Target, the ricin B-type lectin domain of the elder (Sambucus nigra) ribosome-inactivating protein SNAI': VEPLVTFIVGYEQMCLETNPGNNDVSLGDCSVKSASKVDQKWALYGDGTIRVNNDRSLCVTSEGKSSNEPIIILKCLGWANQRWVFNTDGTISNPDSKLVMHVDQNDVPLRKIILSHPSGTSNQQWIAS

Starting design, a 63-residue minibinder: GPKPGEASVRMTARKFIQLLILSGNEAEAERALARYGPDDEIFVSREELERAKRERRERRARR

Predicted structure:
């Protein structure tokens, strides 16, 4: 079964992105240009991994299980901190920690992505499109 | 393991392995992956941990 390839649009209509060779994940203006230096397309696999579309060996990963842990890119290892669920309430959760992807509003302009407790706020809302 | 007399830090193997990968220490990471499960508790020397953290910062700065 082929993975779904998609943008992941979040806070302020910005797209989840990473740079080639970079282990960081952030938000950036959504772009469809192939000349962009960032990767904004993700492959959503049936095992719950969210992978860099241009390098399917790389997975969205929480560094730990606690609130405020950074979300990064790391090689896919089959670990529980690399499994994600897109929920009908708009959150993206990690079942192992029971925490959700959260845009850290205090880290402007970088817009760092972290794990956080569900709060019902717009910085925890995501759409795969 | 930590050297005799060296301060050490207790952490999960997962956290240490992630740092090794992020810092570019792939051979060390592969050895740790072969030895430990991600939830294993291990002791890492503070000096080794701080070196890896410094290497990670240097790699991020070069991007």
């Amino acid at each position: 079964v082929e993975p779904l390839v998609t943008f992941i649009v979040g806070y302020e209509q910005m797209c989840l992105e990473t740079n080639p060779g970079n282990n960081d994940v952030s938000l950036g203006d959504c772009s469809v240009k192939s000349a962009s230096k960032v990767d904004q397309k993700w492959a959503l696999y049936g095992d719950g991994t969210i992978r860099v579309n241009n390098d399917r060996s790389l997975c969205v990963t929480s560094e730990g299980k606690s609130s405020n842990e950074p979300i990064i890119i790391l090689k896919c290892l089959g670990w529980a901190n690399q499994r994600w669920v897109f929920n009908t309430d708009g959150t993206i959760s990690n079942p192992d920690s029971k925490l959700v992807m959260h845009v850290d509003q205090n880290d402007v302009p970088l817009r760092k992505i972290i794990l956080s407790h569900p709060s019902g706020t717009s910085n925890q809302q995501w759409i795969a499109s | 393991g930590p050297k005799p007399g060296e301060a050490s830090v207790r952490m999960t193997a997962r956290k240490f392995i992630q740092l090794l990968i992020l810092s570019g220490n792939e051979a060390e990471a592969e050895r740790a992956l072969a030895r430990y499960g991600p939830d294993d508790e291990i002791f890492v020397s503070r000096e080794e941990l701080e070196r890896a953290k410094r290497e990670r910062r240097e790699r991020r700065a070069r991007r």

The target site centres on a hydrophobic patch of Ile72, Leu74, Leu77 and Trp79, bordered by polar residues including Asn22, Asn23, Asp24, Glu63, Lys65, Glu69, Lys75 and Asn81. The binder's first two helices cover the patch, while helix 3 reaches target Asp24 and Glu63.

None of these binders was made or assayed, so every structure and outcome is a prediction. Each mutant is compared with the parent sequence, meaning the best design so far. Residues belong to the binder unless marked as the target's.

## Mutant 1: positions 22 and 39

Leu22 in helix 1 rests against target Asn23, Ile72 and Leu74, while loop residue Asp39 grazes target Lys65. Is Leu22 to Thr with Asp39 to Glu expected to enhance or reduce affinity?

Result: Expected to reduce it greatly. Thr22 keeps only target Asn23. Glu39 pairs with target Lys65 but lies near the like-charged target Asp96. Small, polar threonine probably covers the patch poorly, though either substitution could contribute.

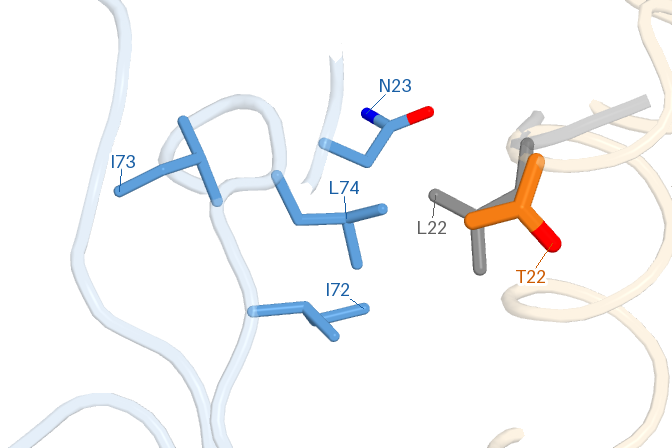
Leu22 to Thr near target Asn23, Ile72 and Leu74, with the old side chain gray, the new one orange and target residues blue. Throughout, dashed lines are the polar contacts of just the one model drawn; the text goes by what most predictions agree on, which may be fewer bonds.

## Mutant 2: positions 14 and 30

Arg14 in helix 1 touches target Trp79, close to the positive target Lys65. Glu30 in helix 2 forms a salt bridge with target Lys75. If the parent sequence acquires Arg14 to Ile and Glu30 to Gln, which way would binding move?

Result: Far downward, by prediction. No reliable bound structure emerges, so the new contacts are unknown. Neutralizing Glu30 plausibly costs attraction to target Lys75.

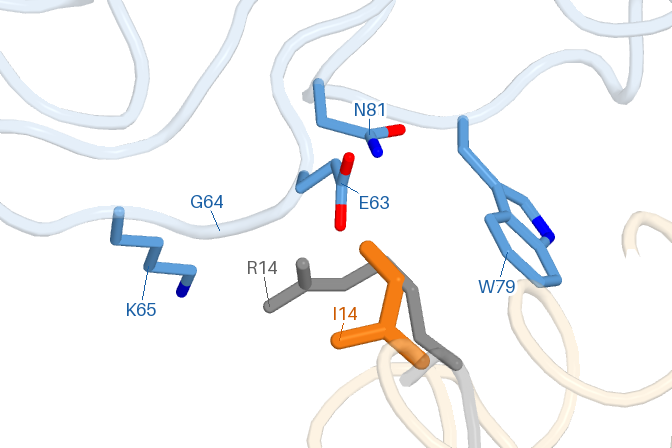
Arg14 to Ile beside target Lys65, Trp79 and Asn81.

## Mutant 3: positions 18, 33 and 63

Gln18 in helix 1 touches target Leu74 and Trp79 and hydrogen-bonds to the target's Asn81 and Glu63 backbone. Leu33 in helix 2 meets target Leu77 and Trp79. Terminal Arg63 touches target Asn22 and hydrogen-bonds to the target's Gly21 backbone. Is a mutant with Gln18 to Val, Leu33 to Tyr and Arg63 to Ala worse at binding?

Result: Yes, predicted to be much worse. Val18 reaches only target Glu63, Tyr33 only target Trp79, and Ala63 disengages. Leu22 also loses target Leu74, suggesting a looser fit that cannot be assigned to one substitution.

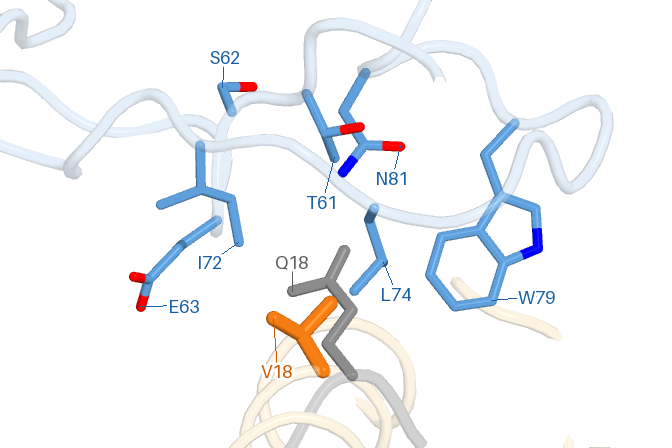
Gln18 to Val among target Glu63, Leu74, Trp79 and Asn81.

## Mutant 4: positions 40 and 63

Loop residue Asp40 makes no lasting target contact, while Arg63 meets target Gly21 and Asn22. Do Asp40 to Glu and Arg63 to Gln render the binder less effective?

Result: No, it is predicted to be more effective, and this becomes the parent sequence. Glu40 stays off the target, and Gln63 keeps target Asn22 without the backbone hydrogen bond. These contacts do not explain the gain.

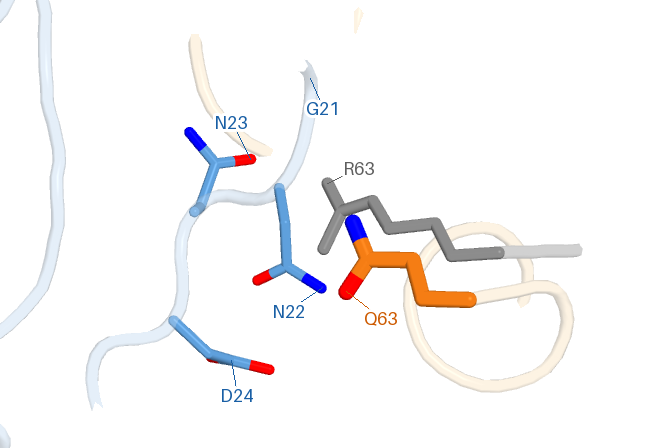
Arg63 to Gln alongside target Gly21, Asn22, Asn23 and Asp24.

## Mutant 5: positions 18, 33 and 38

Gln18, Leu33 and loop residue Pro38 all touch target Trp79. Are Gln18 to Val, Leu33 to Met and Pro38 to Met together expected to enhance or reduce affinity?

Result: Expected to reduce it sharply. Val18 touches target Leu74 and Trp79 but lacks glutamine's hydrogen bonds. Met38 keeps target Trp79, Met33 only brushes it, and Glu30 loses target Lys75. Helix 2 may sit less snugly, and valine's low helix propensity could add to the cost.

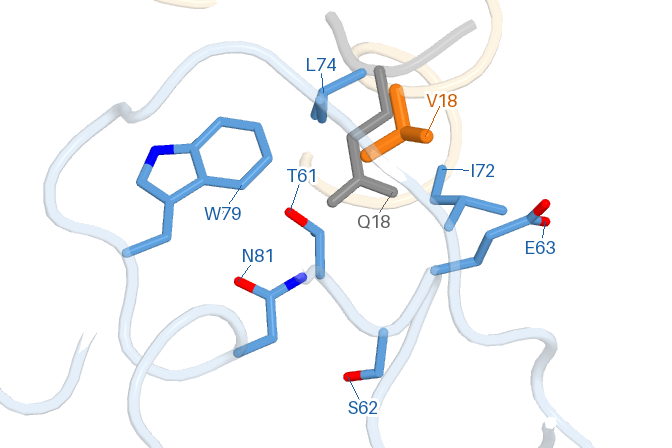
Gln18 to Val facing target Glu63, Leu74 and Trp79.

## Mutant 6: positions 3 and 7

Lys3 and Ala7 lie in the opening loop without a consistent target partner. Given Lys3 to Pro and Ala7 to Lys, which way would binding move?

Result: Probably nowhere, as the prediction stays flat, and the parent sequence is kept. Neither new residue engages the target, which likely explains the tolerance, although Glu26 loses its salt bridge to target Lys75.

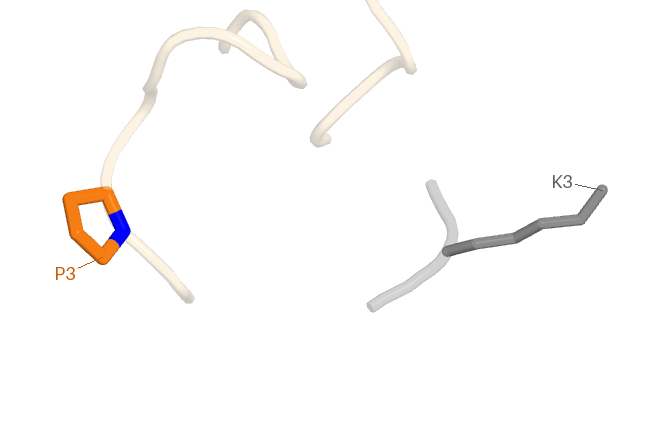
Lys3 to Pro, with the old binder overlaid on the new pose and no target residue nearby.

## Mutant 7: positions 18 and 22

Gln18 and Leu22, a helical turn apart, both contact target Leu74. Is the mutant with Gln18 to Asn and Leu22 to Met worse at binding than the parent sequence?

Result: Yes, far worse in the prediction, with no dependable placement on the target. Asparagine may be too short for glutamine's contacts, and flexible methionine may not reproduce leucine's fit.

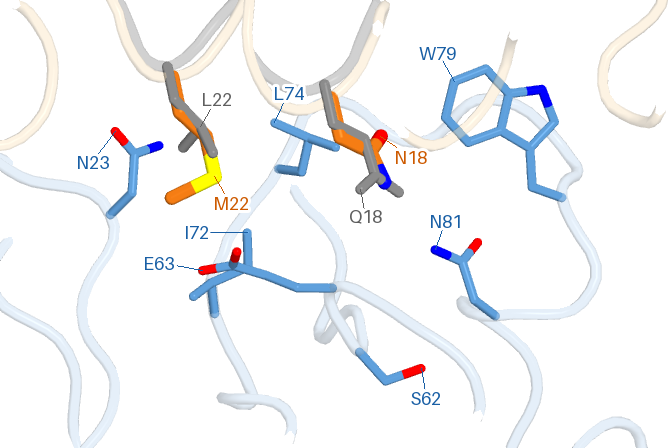
Gln18 to Asn and Leu22 to Met near target Asn23, Ile72, Leu74 and Trp79.

## Mutant 8: position 63

Gln63, at the binder's end, leans on target Asn22. Does Gln63 to Lys render the binder less effective?

Result: Yes, it is predicted to be less effective. Lys63 holds no persistent target contact. Since the earlier gain also involved replacing arginine here, a neutral amide may suit this target loop better than a long, positive side chain.

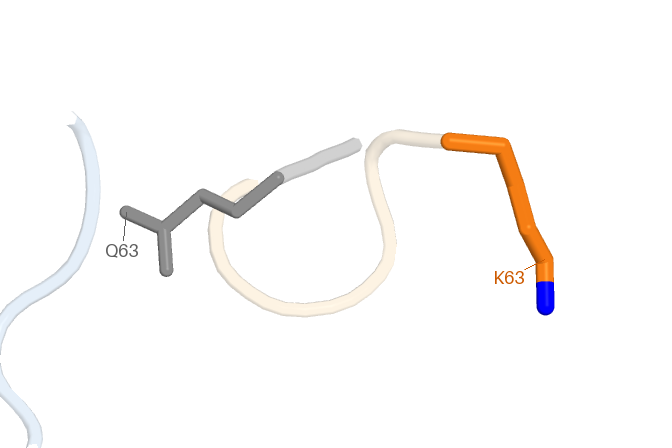
Gln63 to Lys, with the old binder overlaid on the new pose and no target residue in range.

## Mutant 9: position 18

Gln18 lies against target Leu74 and Trp79, hydrogen-bonding to target Glu63 and Asn81. Is Gln18 to Met expected to enhance or reduce affinity?

Result: Expected to enhance it, and Met18 joins the parent sequence. It gives up the hydrogen bonds but fits against target Glu63, Leu74 and Trp79. Unlike valine or asparagine, methionine preserves glutamine's reach, and its nonpolar end probably suits the patch.

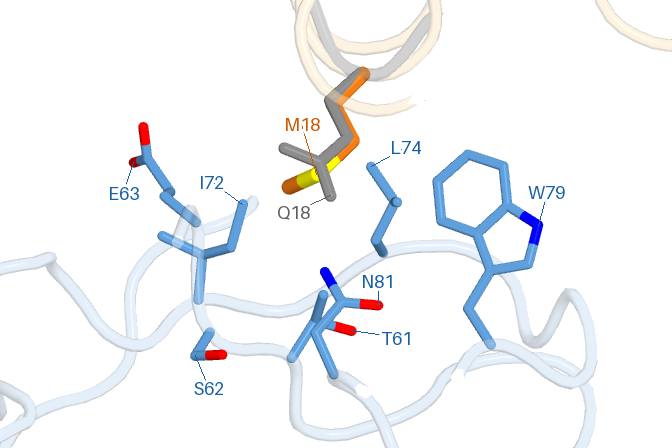
Gln18 to Met among target Glu63, Leu74, Trp79 and Asn81.

## Mutant 10: position 52

Ala52 in helix 3 has no regular target partner. If the parent sequence acquires Ala52 to Leu, which way would binding move?

Result: It is predicted to stay level, and the substitution is set aside. Leu52 also stays off the interface. Elsewhere, Arg14 gains target Asn81, Lys15 gains target Glu69 and Leu33 loses target Leu77, apparently to little net effect.

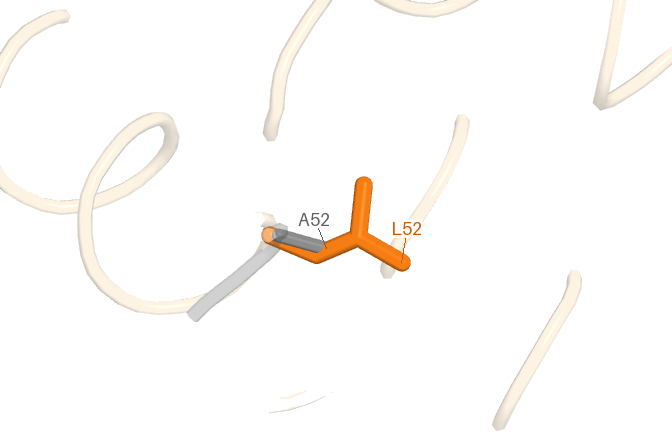
Ala52 to Leu, with no target residue close by.

## Mutant 11: positions 18 and 49

Met18 touches target Glu63, Leu74 and Trp79, whereas Leu49 in helix 3 is outside the interface. Is the mutant with Met18 to Gln and Leu49 to His worse at binding?

Result: No, the predictions are comparable, and the parent sequence stands. Gln18 recovers its hydrogen bonds, and His49 finds no partner. Both long side chains seem workable at position 18: methionine's advantage may be modest, or offset here by His49.

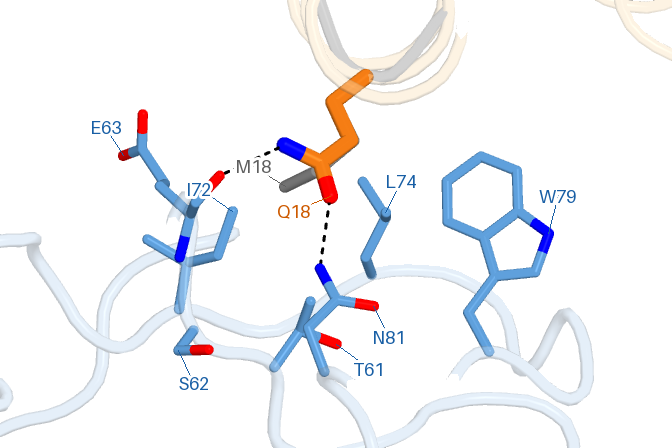
Met18 to Gln beside target Glu63, Leu74, Trp79 and Asn81.

## Mutant 12: positions 14, 49 and 52

Arg14 rests on target Trp79, while Leu49 and Ala52 lack lasting target contacts. Do Arg14 to Met, Leu49 to Val and Ala52 to Leu render the binder less effective?

Result: No, it is predicted to be slightly more effective, and all three carry forward. Met14 touches target Trp79 and Asn81, while Val49 and Leu52 remain uninvolved. Lys15 gains the target's Glu63 backbone and Glu69, and Asp39 pairs with target Lys65, though Met18 loses target Trp79. Removing a positive charge near target Lys65 may help, but that effect is not isolated.

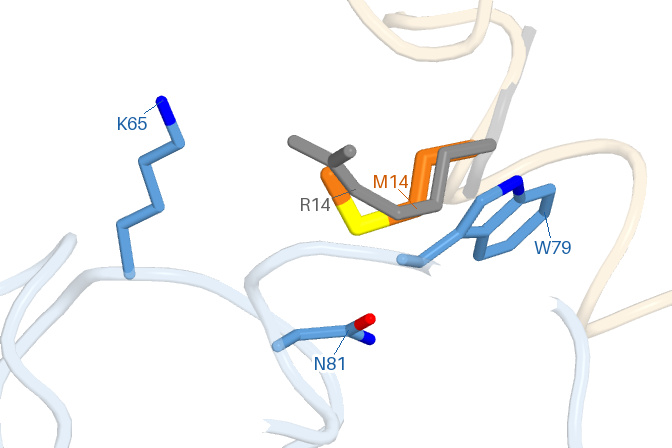
Arg14 to Met near target Lys65, Trp79 and Asn81.

## Mutant 13: positions 14 and 41

Met14 contacts target Trp79 and Asn81, and Glu41 in strand 2 lies outside the interface. Is Met14 to Arg with Glu41 to Ile expected to enhance or reduce affinity?

Result: Expected to do neither, so the parent sequence remains. Arg14 keeps only target Trp79, Ile41 stays clear, and Lys15 loses its target partners. Gains elsewhere, including Met18 against target Trp79, may compensate. Any preference for Met14 looks small.

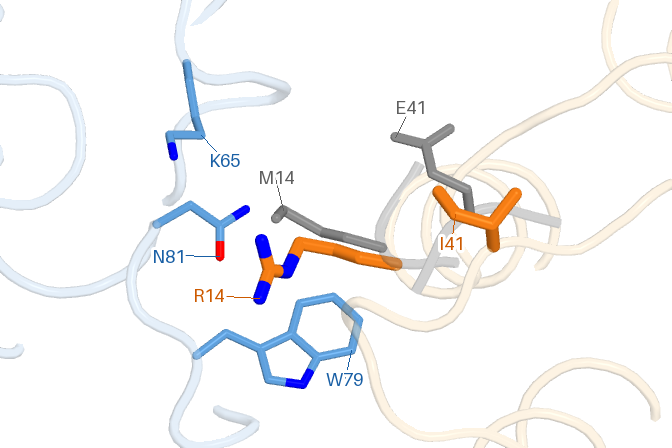
Met14 to Arg and Glu41 to Ile, with target Lys65, Trp79 and Asn81.

## Mutant 14: position 33

Leu33 sits against target Leu77 and Trp79. With Leu33 to Tyr, which way would binding move?

Result: Probably nowhere. Predicted binding is about the same, and Leu33 stays. Tyr33 keeps both contacts and hydrogen-bonds to the target's Leu77 backbone, perhaps merely replacing a bond to water. This tolerance suggests that mutant 3 suffered mainly from its other substitutions.

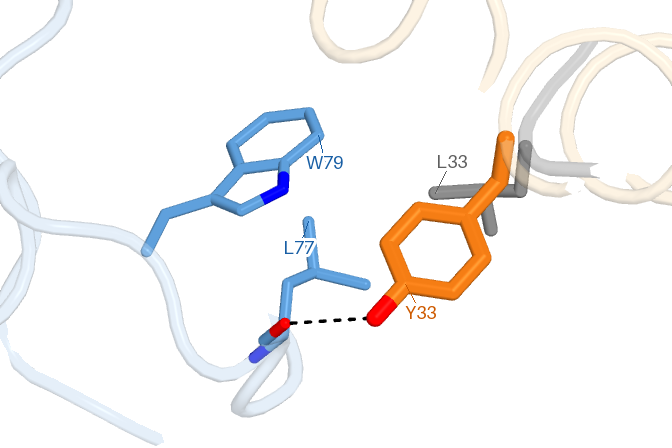
Leu33 to Tyr against target Leu77 and Trp79.

## Mutant 15: positions 15, 17 and 38

In helix 1, Lys15 bonds to the target's Glu63 backbone and Glu69, while Ile17 joins Pro38 at target Trp79. Is a mutant with Lys15 to Phe, Ile17 to Glu and Pro38 to Ile worse at binding?

Result: Yes, predicted to be far worse. Phe15 loses lysine's polar bonds, Glu17 lies against target Trp79, and Ile38 only skims target Gly78 and Trp79. Ile21 also loses target Leu74 and Lys75. The lost charge pairing and a carboxylate on the hydrophobic patch are both plausible causes.

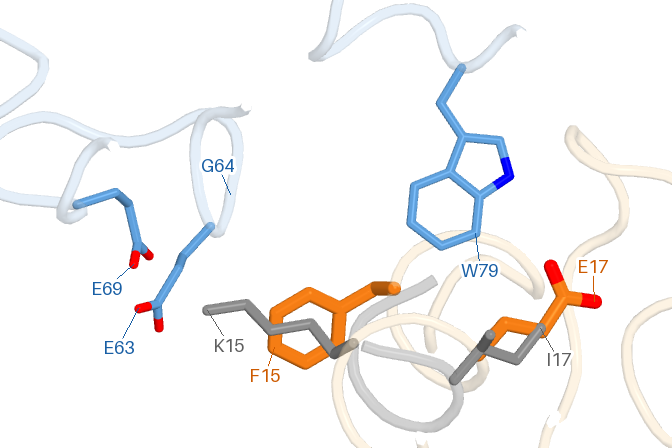
Lys15 to Phe and Ile17 to Glu near target Glu63, Glu69 and Trp79.

## Mutant 16: position 56

Arg56 in helix 3 forms a salt bridge with target Glu63. Does Arg56 to Asn render the binder less effective?

Result: Yes, modelled binding weakens. Asn56 no longer engages the target, and Asp39 loses target Lys65. Asparagine presumably lacks the length and charge needed to hold the target glutamate.

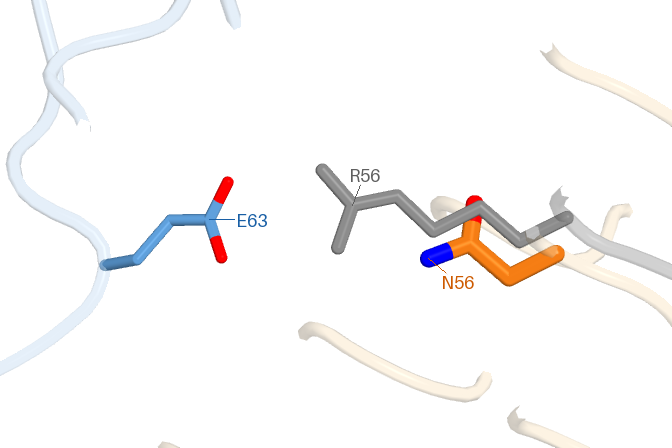
Arg56 to Asn opposite target Glu63.

## Mutant 17: positions 22, 30 and 59

Leu22 meets target Asn23, Ile72 and Leu74, Glu30 pairs with target Lys75, and Arg59 in helix 3 grazes target Asn23. Are Leu22 to Asn, Glu30 to Gln and Arg59 to Lys together expected to enhance or reduce affinity?

Result: Expected to reduce it severely. The bound arrangement is too uncertain to read. Losing both hydrophobic cover and a charge pair is a likely explanation.

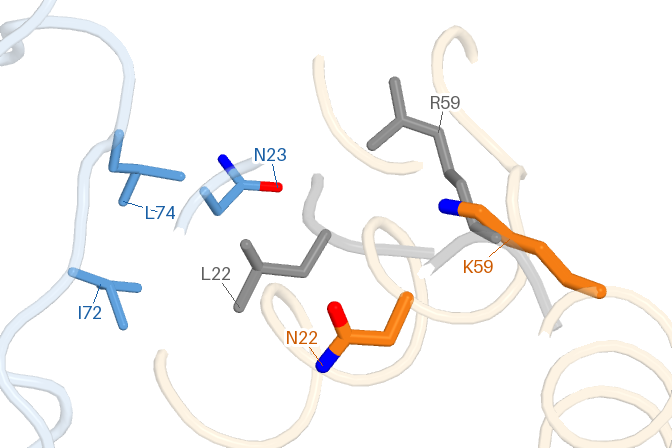
Leu22 to Asn and Arg59 to Lys beside target Asn23, Ile72 and Leu74.

## Mutant 18: positions 17, 18 and 60

Ile17 touches target Trp79, Met18 touches target Glu63 and Leu74, and Arg60 in helix 3 pairs with target Asp24. Given Ile17 to Trp, Met18 to Trp and Arg60 to Tyr, which way would binding move?

Result: Steeply downward, by prediction, with no trustworthy complex to inspect. Adjacent tryptophans may crowd the interface, and tyrosine cannot supply arginine's salt bridge.

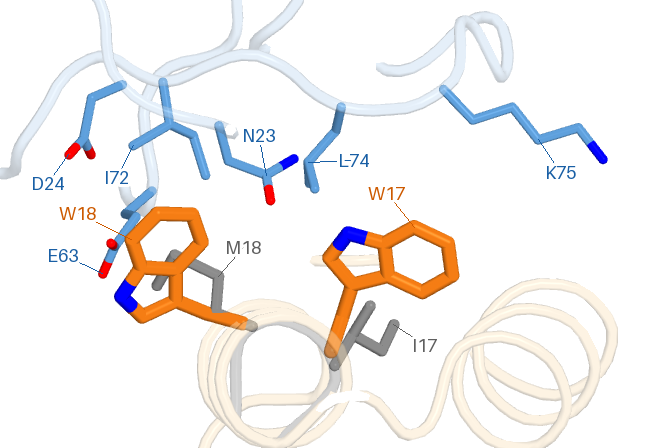
Ile17 to Trp and Met18 to Trp near target Glu63, Ile72 and Leu74, with the old binder overlaid on the new pose.

## Mutant 19: positions 45, 53 and 62

Ser45 in strand 2, and Lys53 and Arg62 in helix 3, have no stable target contacts. Is a mutant with Ser45 to Glu, Lys53 to Glu and Arg62 to Ala worse at binding?

Result: No, predicted binding is comparable, and the parent sequence is retained. The new residues stay off the target, although Asp39 loses target Lys65. Charge at these outlying positions seems to matter little.

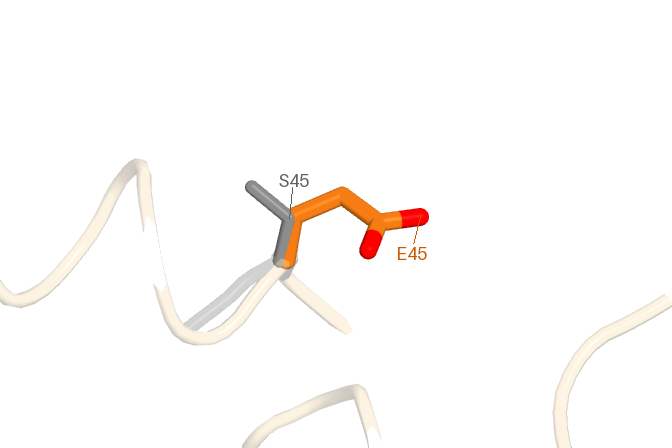
Ser45 to Glu, with no target residue near enough to show.

## The best design

Mutant 12 is best overall and is predicted to bind far better than the starting design. It carries Arg14 to Met, Gln18 to Met, Asp40 to Glu, Leu49 to Val, Ala52 to Leu and Arg63 to Gln.

Final sequence: GPKPGEASVRMTAMKFIMLLILSGNEAEAERALARYGPDEEIFVSREEVERLKRERRERRARQ

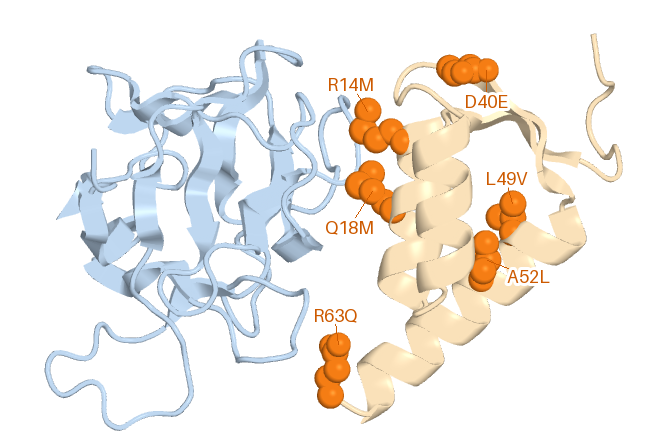
The final complex, with the target pale blue, the binder pale orange and side chains that differ from the start as orange spheres.

## What this target wants

The predictions favor close hydrophobic cover of target Ile72, Leu74, Leu77 and Trp79, supplied by binder Met14, Ile17, Met18, Ile21, Leu22, Leu33 and Pro38. Position 18 appears to need a long, slender side chain, methionine or glutamine. Position 14 also accepts arginine, and position 33 tyrosine.

Around that core, they favor complementary charges: Lys15 for target Glu69, Glu26 and Glu30 for target Lys75, Arg56 for target Glu63, and Arg60 for target Asp24. Of these, only Arg56 is tested alone. At binder position 63, glutamine is preferred to lysine.

The predictions disfavor combinations that shorten position 18, replace Leu22, neutralize Glu30, put a charge at position 17 or crowd helix 1 with aromatic rings, although each of these warnings comes from mutants with several substitutions. Substitutions away from the interface mostly leave predicted binding unchanged.